Improving an antibody against a putative pre-16S rRNA nuclease

The target is a putative pre-16S rRNA nuclease from a Flavobacteriales bacterium.

Target sequence: MPGKLLAIDFGTKRTGFAITDDLQIIATALTTVPTHKVFEYIEELLLKEKISSFIVGFPKDLKGRNTNSTAHVSSFIKKLQKQYNNIPIFKIDERFTSKIAKQTILSSGVKKNIRKKKELVDKISATIILQSYLDLRH

Starting antibody variable domains, numbered sequentially along each chain: VH: EVQLQQSGTVLARPGASVKMSCEASGYDFARSRMHWLKKRPGQGLEWIGTIIPFNDYISYNQRFKGKAKLTAVTSTSTAYMELSSLTNEDSAVYYCTRTKDEGEFSWALGYWGQGTTLTVSS VL: DIQMTQTTSSLSASLGDRVTISCRASQDIGGRLTWYQQKPDGTVKLLIYYSSKLQSGVPSRFSGSGSGTDYSLTISNLEQEDVANYFCQQSFIYPLTFGGGTKLEIK

Computed backbone of the complex, before any changes:
């Protein structure tokens, strides 16, 4: 049985997660954590789930060039590879995912405090990253 | 209560292989990390690697890749470590350990087996 | 890999003394420092985790402090049962790495 895919929307302050079912068909938002707790969260998740691959959003500017956010994500990916060297990592171009997530929340009419809105955006962004990966495999 | 019972002392010749065991009880063996450590006289402890039994997740210290092989059998709650191509450098006490808390502090080693002594001599 | 250094390999002190054992990491480990006690019979106990949190069942005369790269274990009111080897471990990143230990003896 294949394991689940874990999508990671890495940020410098908060990191969003989304996960698939065991058959890797449905992408579901999972959670958002403070970035300094990202590896502790992944450690906990590995006790509960079989993860077959990490899917990491990879920001670029609108012309496909690397940015300062790219450097932070690249450093995160290197540490992720070192910590979990038997779990493959795939990158997904996320040039527009956060904007789409924000627009989705605004159009849904969610009325919550600013912190909860930001956490929701991060979870939707991670879900969009994961769905983009699933679409590319077909 | 958590208990980790390790197999007995092993005497081996250079070039041989040995497989030692760590039988766990008192907790959810399948969904907890187990770590293996090496202690040589006059040296600090070395981390060999970790295993999560239910999902085939294993991480090795690069220094022990090819030397150590970690496995686990969930039906008997027993973890194993096989050491191959033994040399005098492999003579040590080997520990299995479980983390202090499941998940949150998985890198602090709260529960220790009694140790298995391996002596490799020509 | 993160190197853990305990420069003092052995320490002699008198009953009732206050002793401090130092541990240095080769890089910032964010307070993720664990202290262990290994008795002469070989048994190992976790004393302190997250640099300063006392493990359940450990006497309050043990305390830990430090941040960044520099950490300390303090034993107040030294007792005979404290004769042991004390070693630190960074619990921050794989591979987990350990200090060389400090053997404590009573004069």
């Amino acid at each position: 049985m294949p394991g689940k895919l874990l999508a990671i929307d890495f940020g410098t302050k908060r990191t969003g997660f989304a996960i698939t079912d065991d058959l890797q068909i449905i992408a579901t938002a999972l959670t958002t954590v403070p970035t300094h707790k990202v590896f502790e969260y992944i450690e906990e998740l590995l006790l509960k789930e079989k993860i077959s691959s990490f899917i990491v959003g990879f920001p670029k500017d609108l012309k496909g060039r690397n940015t300062n956010s790219t450097a932070h994500v690249s450093s995160f990916i290197k540490k992720l590879q070192k910590q979990y060297n038997n779990i493959p990592i795939f990158k997904i171009d996320e040039r527009f995912t956060s904007k789409i997530a924000k627009q989705t929340i605004l159009s849904s009419g969610v009325k919550k405090n600013i912190r909860k809105k930001k956490e929701l955006v991060d979870k939707i962004s991670a879900t969009i990253i994961l769905q983009s990966y699933l679409d590319l495999r077909h | 209560e958590v208990q980790l019972q390790q197999s007995g002392t092993v005497l081996a010749r250079p070039g041989a292989s040995v497989k030692m065991s760590c039988e766990a009880s008192g907790y959810d063996f399948a969904r907890s990390r187990m770590h293996w450590l090496k202690k040589r006289p006059g040296q600090g402890l070395e981390w060999i690697g970790t295993i999560i039994p239910f999902n085939d997740y294993i991480s090795y210290n690069q220094r022990f890749k090819g030397k150590a092989k970690l496995t686990a059998v969930t039906s008997t709650s027993t973890a194993y470590m096989e050491l191959s191509s033994l040399t005098n450098e492999d003579s040590a006490v080997y520990y299995c350990t479980r983390t202090k808390d499941e998940g949150e502090f998985s890198w602090a080693l709260g529960y220790w087996g009694q140790g298995t002594t391996l002596t490799v001599s020509s | 890999d993160i190197q853990m250094t305990q420069t003092t390999s052995s320490l002699s002190a008198s009953l009732g003394d206050r002793v401090t054992i130092s541990c240095r990491a080769s890089q910032d480990i964010g307070g993720r420092l664990t202290w262990y006690q290994q008795k002469p019979d070989g048994t190992v106990k976790l004393l302190i985790y997250y640099s300063s949190k006392l493990q359940s069942g450990v006497p309050s005369r043990f305390s830990g402090s430090g941040s960044g790269t520099d950490y300390s274990l303090t034993i107040s009111n030294l007792e005979q049962e404290d004769v042991a080897n004390y070693f630190c471990q960074q619990s921050f990143i794989y591979p987990l790495t350990f200090g060389g230990g400090t053997k404590l003896e009573i004069k």

All structures here, and all verdicts on whether a swap helps, harms or preserves binding, are computed rather than measured.

Trial 1. Swapping heavy-chain arginine 31 to leucine, heavy-chain glutamate 104 to glutamine and light-chain isoleucine 93 to valine is predicted to weaken binding greatly. No reliable pose emerges. In the parent, Arg31 hydrogen-bonds to the backbone of target Leu47 and Lys48, which leucine's side chain cannot do, though any of the swaps could be responsible.

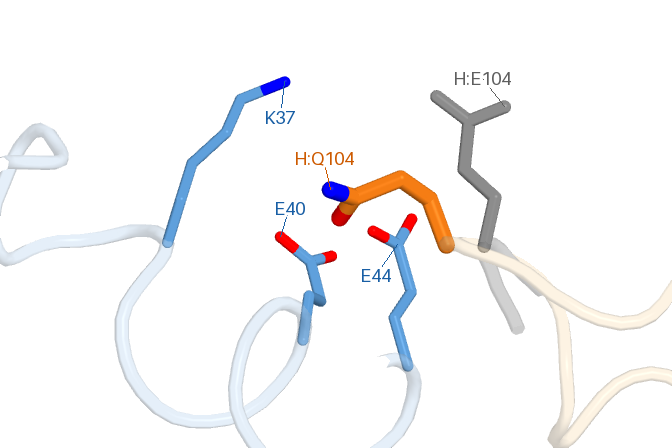
Heavy-chain glutamate 104 to glutamine, overlaid on the parent's pose, with the old side chain gray, the new one orange and target Lys37, Glu40 and Glu44 blue. Here and below, any dashes link polar atoms that lie close in one sampled model; the text goes by what most predictions agree on, which may be fewer bonds.

Trial 2. With heavy-chain arginine 31 to glutamine, glycine 103 to serine and glutamate 104 to tyrosine, the design badly underperforms in silico. Its placement is again uncertain. Gly103 and Glu104 only graze the target in the parent, so losing Arg31's bonds or reshaping CDR-H3 may be the cause.

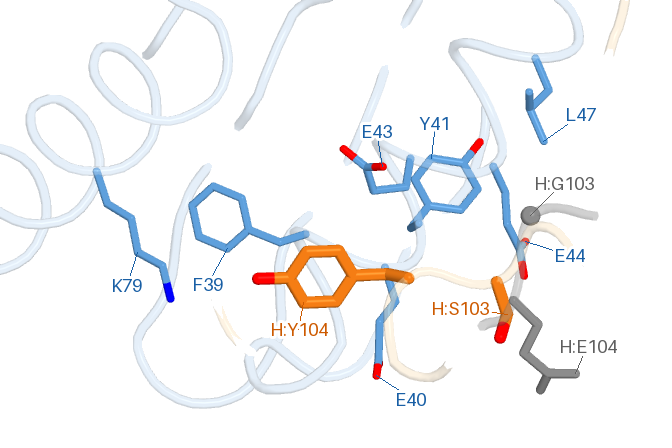
Heavy-chain glutamate 104 to tyrosine and glycine 103 to serine, overlaid on the parent's pose near target Glu40, Glu44 and Leu47.

Trial 3. Heavy-chain tyrosine 57 to valine is predicted to strengthen binding, and this design becomes the parent. The CDR-H2 tyrosine lay against target Tyr84 and Ile87 and hydrogen-bonded to the Gln83 backbone. Valine keeps only the hydrophobic contact with Ile87, while heavy-chain Ser59 takes over the backbone bond. The smaller side chain may let the loop settle more comfortably.

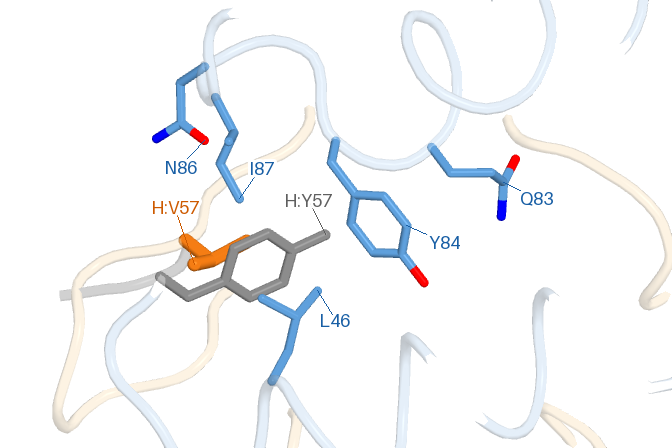
Heavy-chain tyrosine 57 to valine, with target Gln83, Tyr84 and Ile87.

Trial 4. A variant with heavy-chain serine 32 to tyrosine, phenylalanine 54 to asparagine and phenylalanine 105 to tyrosine underperforms in silico. Phe54 covered target Leu47, Lys48 and Glu49, whereas asparagine just brushes Leu47. Position 105 leaves target Glu40 and Glu43, and neither new tyrosine finds a lasting contact. Lost packing plausibly explains the decline.

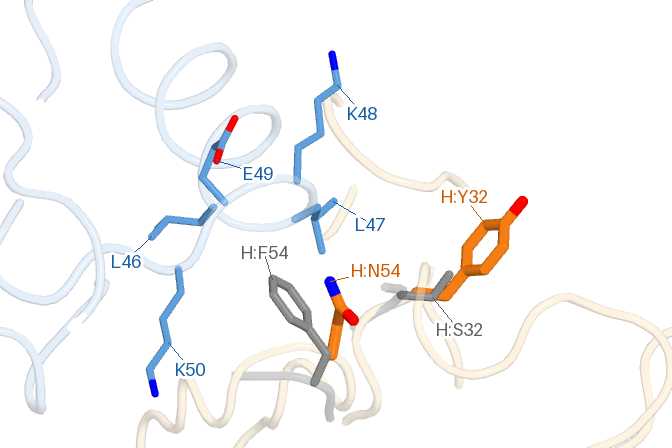
Heavy-chain phenylalanine 54 to asparagine and serine 32 to tyrosine, with target Leu47, Lys48 and Glu49.

Trial 5. Heavy-chain tryptophan 107 to glutamine leaves predicted binding about the same, so the parent stays. Packing against target Phe39, Glu40 and Glu43 gives way to a hydrogen bond with Glu43. The large CDR-H3 ring appears dispensable.

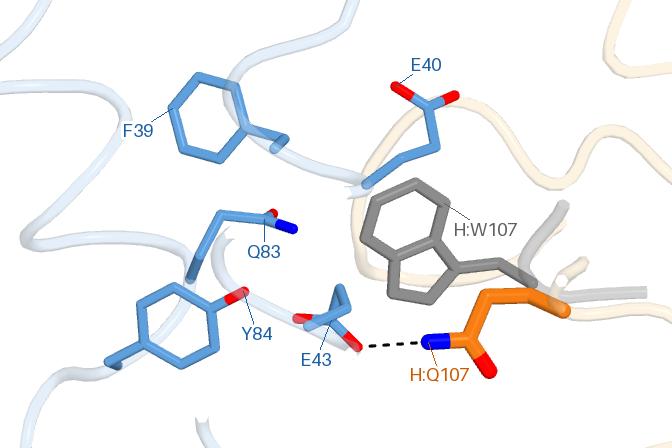
Heavy-chain tryptophan 107 to glutamine, with target Phe39, Glu40 and Glu43.

Trial 6. Combining heavy-chain arginine 31 to histidine, heavy-chain tryptophan 107 to glutamine and light-chain phenylalanine 92 to aspartate outperforms the parent in silico. All three carry forward. Asp92 keeps its backbone hydrogen bond to target Lys79 and adds a salt bridge to it. His31 retains the bond to the target's Leu47 backbone, while Gln107 hardly reaches Glu43. The new charge pair may help, but is never tested alone.

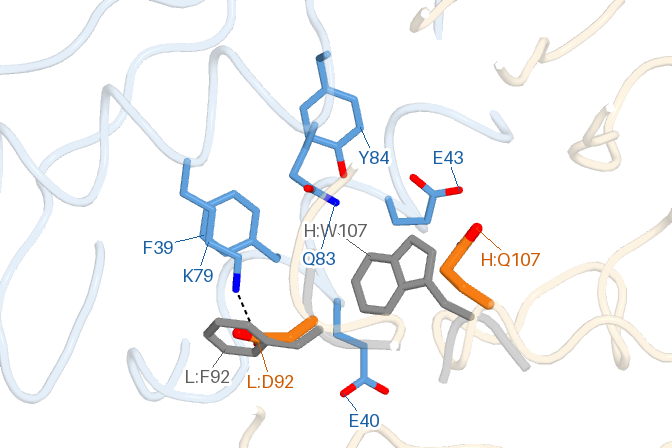
Heavy-chain tryptophan 107 to glutamine and light-chain phenylalanine 92 to aspartate, with target Glu43 and Lys79.

Trial 7. Heavy-chain aspartate 56 to serine, glycine 103 to arginine and phenylalanine 105 to histidine together match the parent in silico and are not kept. Position 56 bonds to target Asn86 through its own backbone, which serine preserves. Arg103 finds no stable partner, and position 105 merely shifts from target Glu43 to Glu40 and Glu44.

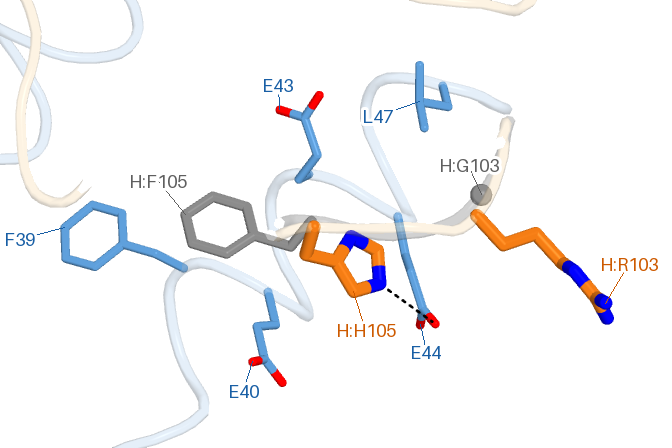
Heavy-chain phenylalanine 105 to histidine and glycine 103 to arginine, with target Glu40, Glu43 and Glu44.

Trial 8. Changing heavy-chain arginine 33 to leucine, heavy-chain isoleucine 52 to proline and light-chain isoleucine 93 to arginine is predicted to weaken binding severely. The complex cannot be modelled with confidence, and each swap is suspect. Leucine cannot form Arg33's salt bridge with target Glu43, proline may disturb the packing on target Leu46 and Leu47, and Arg93 brings positive charge to where isoleucine met target Lys79 and Lys82.

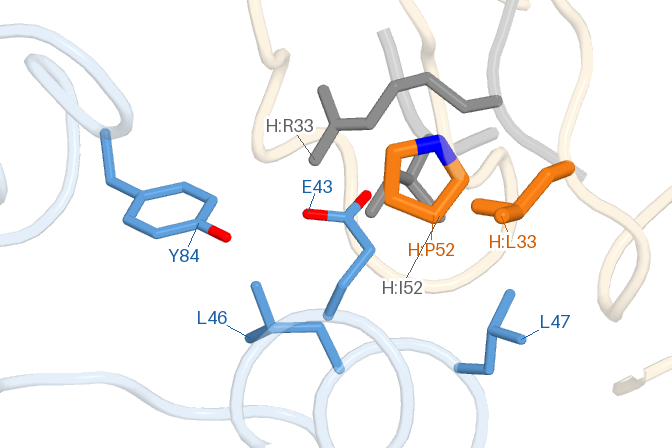
Heavy-chain arginine 33 to leucine and isoleucine 52 to proline, with target Glu43, Leu46 and Leu47.

Trial 9. Heavy-chain asparagine 55 to glutamine, heavy-chain phenylalanine 105 to tyrosine and light-chain arginine 32 to methionine jointly underperform in silico. Gln55 keeps the bonds to the target backbone at Leu46 and Glu49 and also reaches Ile51. Tyr105 packs more broadly, and position 32 loses only a faint touch on target His36. These contacts do not explain the decline.

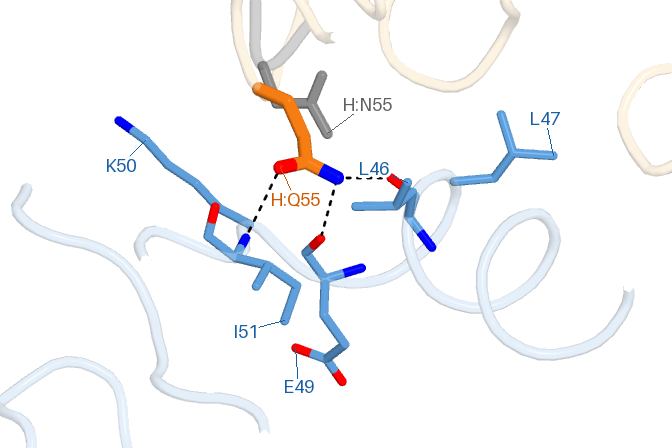
Heavy-chain asparagine 55 to glutamine, with target Leu46, Glu49, Lys50 and Ile51.

Trial 10. Swapping heavy-chain phenylalanine 54 to histidine, heavy-chain isoleucine 58 to tryptophan and light-chain aspartate 92 to tyrosine is predicted to strengthen binding, giving a new parent. His54 still packs on target Leu47 and Glu49, and its polar ring adds hydrogen bonds to the Leu46 and Leu47 backbone at the end of a helix. Trp58 lies against target Asn85 and Asn86 and gains a backbone-to-backbone bond with Asn85. Tyr92 trades the salt bridge with target Lys79 for packing. The credit cannot be divided among them.

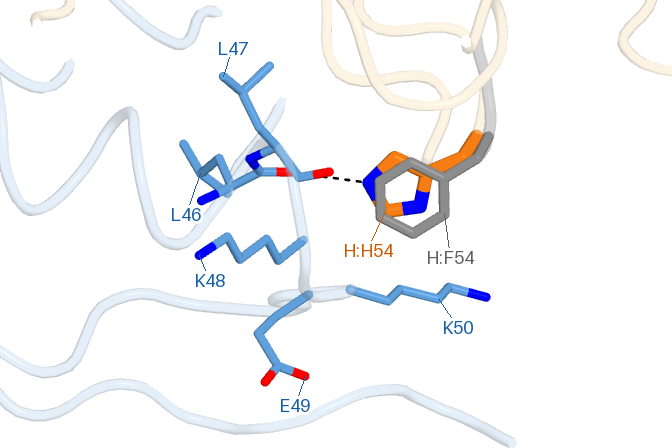
Heavy-chain phenylalanine 54 to histidine, with target Leu46, Leu47 and Glu49.

Trial 11. The design with heavy-chain arginine 33 to lysine, heavy-chain valine 57 to glutamine and light-chain tyrosine 94 to threonine underperforms by a wide margin in silico. Lys33 preserves the salt bridge with target Glu43, and Thr94 adds hydrogen bonds to target Lys82 and Gln83. However, Gln57 leaves target Ile87 for the Ile51 backbone, and heavy-chain His54 loses its packing. The new polar contacts apparently cannot make up for these losses.

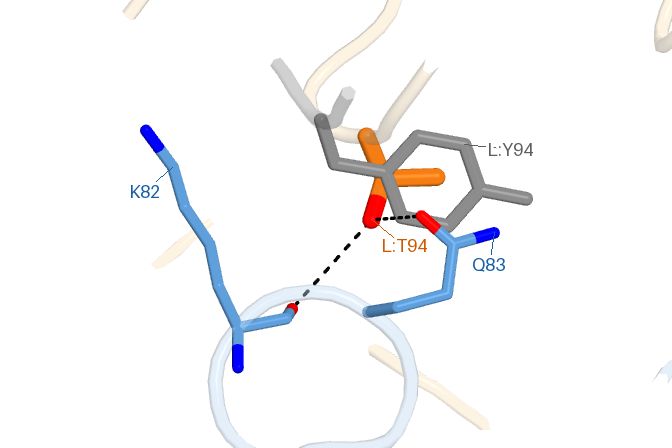
Light-chain tyrosine 94 to threonine, with target Lys82 and Gln83.

Trial 12. On its own, heavy-chain serine 59 to histidine is predicted to weaken binding sharply. Histidine keeps serine's bonds to target Lys82 and Asn85 and adds contact with Gln83, but neighbouring Trp58 loses its backbone bonds to target Asn85 and Asn86. The larger side chain probably pushes this stretch of CDR-H2 away from the target loop.

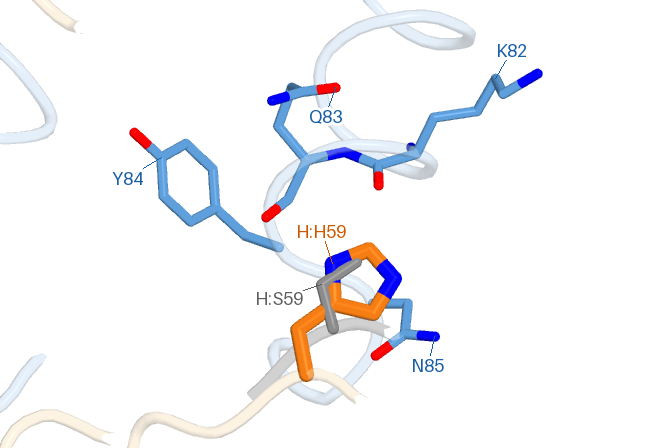
Heavy-chain serine 59 to histidine, with target Lys82, Gln83 and Asn85.

Trial 13. Light-chain tyrosine 94 to glycine greatly underperforms in silico. No dependable pose remains. The tyrosine rested on target Lys82 and Gln83, with its backbone bonded to Gln83. Glycine removes the packing surface and may also loosen CDR-L3.

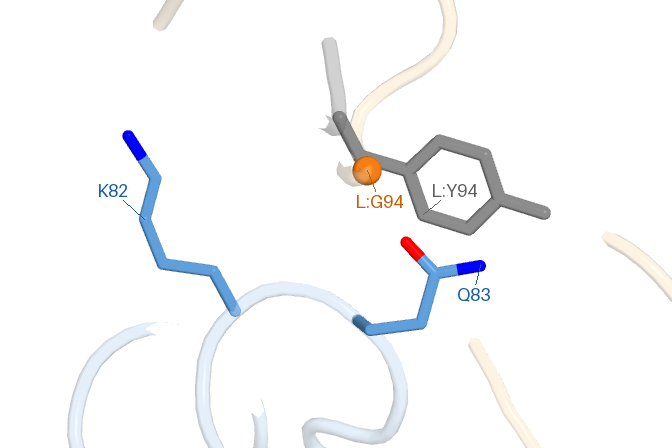
Light-chain tyrosine 94 to glycine, with target Lys82 and Gln83.

Trial 14. Together, heavy-chain aspartate 56 to glutamate, heavy-chain valine 57 to leucine and light-chain tyrosine 50 to serine are predicted to weaken binding greatly. Ser50 gives up only a marginal contact with target Glu40. Leu57 reaches target Leu46 as well as Ile87, but Glu56 loses the bond to target Asn86, and heavy-chain Trp58 slips off Asn85. The longer side chains may displace CDR-H2.

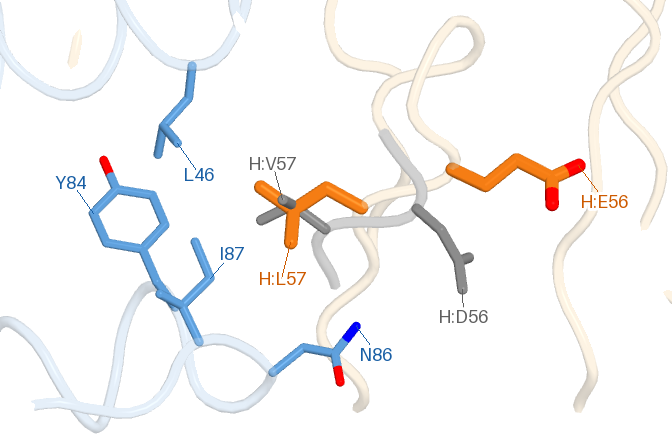
Heavy-chain valine 57 to leucine and aspartate 56 to glutamate, with target Leu46, Asn86 and Ile87.

Trial 15. With heavy-chain histidine 31 to methionine, phenylalanine 105 to arginine and glutamine 107 to tyrosine, the variant substantially underperforms in silico. Met31 and Tyr107 gain packing on target Lys48 and Glu43, respectively. Arg105 stays on target Glu44 without forming a salt bridge and gives up Leu47. Heavy-chain His54 and light-chain Tyr92 also lose hydrogen bonds, suggesting a wider shift in fit.

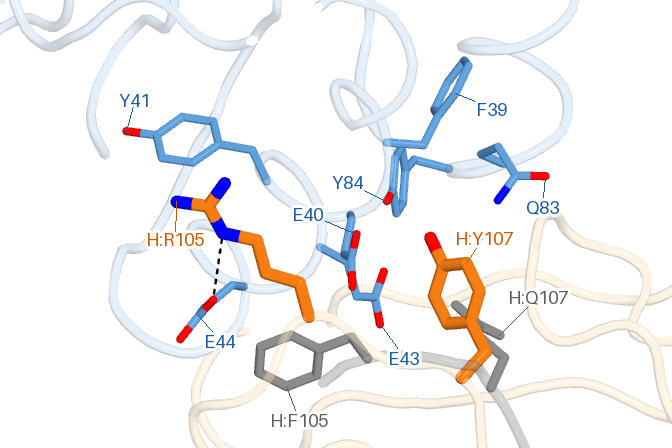
Heavy-chain phenylalanine 105 to arginine and glutamine 107 to tyrosine, with target Glu43 and Glu44.

Trial 16. Restoring three starting residues, through heavy-chain histidine 31 to arginine, histidine 54 to phenylalanine and valine 57 to tyrosine, is predicted to weaken binding markedly. Arg31 regains the target's Lys48 backbone, and Tyr57 regains target Gln83 and Tyr84. But Phe54 cannot make histidine's hydrogen bonds, and heavy-chain Trp58 and Ser59 lose contacts with target Asn85. Bulk at position 57 again seems unhelpful.

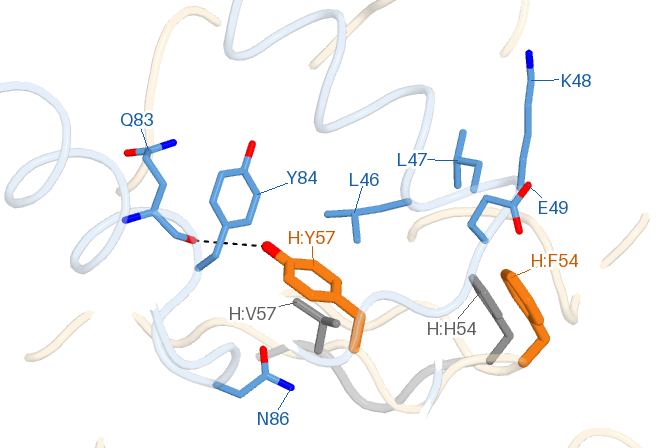
Heavy-chain histidine 54 to phenylalanine and valine 57 to tyrosine, with target Leu46, Leu47, Gln83 and Tyr84.

Trial 17. Light-chain tyrosine 94 to leucine performs on a par with the parent in silico and is not kept. Leucine loses the contact with target Lys82 but preserves both the packing and the backbone bond at Gln83. Set beside glycine, this suggests the position needs bulk more than an aromatic ring.

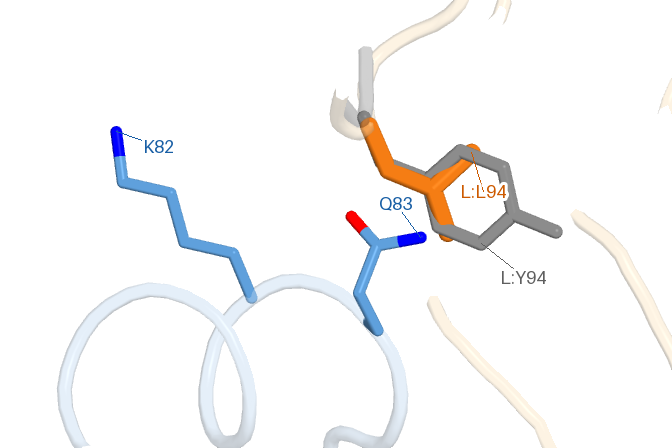
Light-chain tyrosine 94 to leucine, with target Lys82 and Gln83.

The best design is the one from trial 10, which far outperforms the start in silico and has a confidently modelled interface. It carries heavy-chain His31, His54, Val57, Trp58 and Gln107, and light-chain Tyr92.

Final sequence: VH: EVQLQQSGTVLARPGASVKMSCEASGYDFAHSRMHWLKKRPGQGLEWIGTIIPHNDVWSYNQRFKGKAKLTAVTSTSTAYMELSSLTNEDSAVYYCTRTKDEGEFSQALGYWGQGTTLTVSS VL: DIQMTQTTSSLSASLGDRVTISCRASQDIGGRLTWYQQKPDGTVKLLIYYSSKLQSGVPSRFSGSGSGTDYSLTISNLEQEDVANYFCQQSYIYPLTFGGGTKLEIK

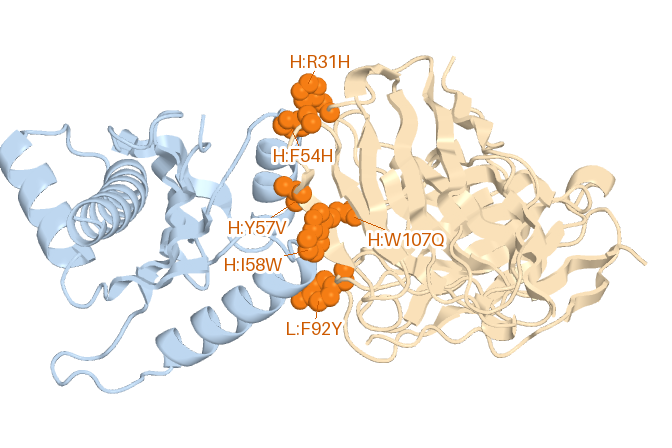
The final complex, with the target pale blue, the antibody pale orange and side chains that differ from the start as orange spheres.

The predictions favor a binder whose CDR-H2 fits closely against two parts of the target. Around target Leu46 to Lys50, they favor hydrophobic packing from heavy-chain Ile52, a ring that can also hydrogen-bond at 54, and Asn55 bonding to the exposed backbone. Along target Lys82 to Ile87, they favor a compact hydrophobic residue at heavy-chain 57, tryptophan at 58 and a small polar residue at 59.

Nearby, the best model pairs heavy-chain Arg33 with target Glu43 and light-chain Arg32 with target Glu40. Light-chain Tyr92, Ile93 and a sizeable side chain at 94 cover target Lys79, Lys82 and Gln83. Heavy-chain 107 appears more forgiving.

The clearest swaps to avoid, each tested alone, are glycine at light-chain 94 and histidine at heavy-chain 59, and valine is preferred to tyrosine at heavy-chain 57. Extra contacts at one position are generally not favored when they cost neighbouring residues their hold on the target.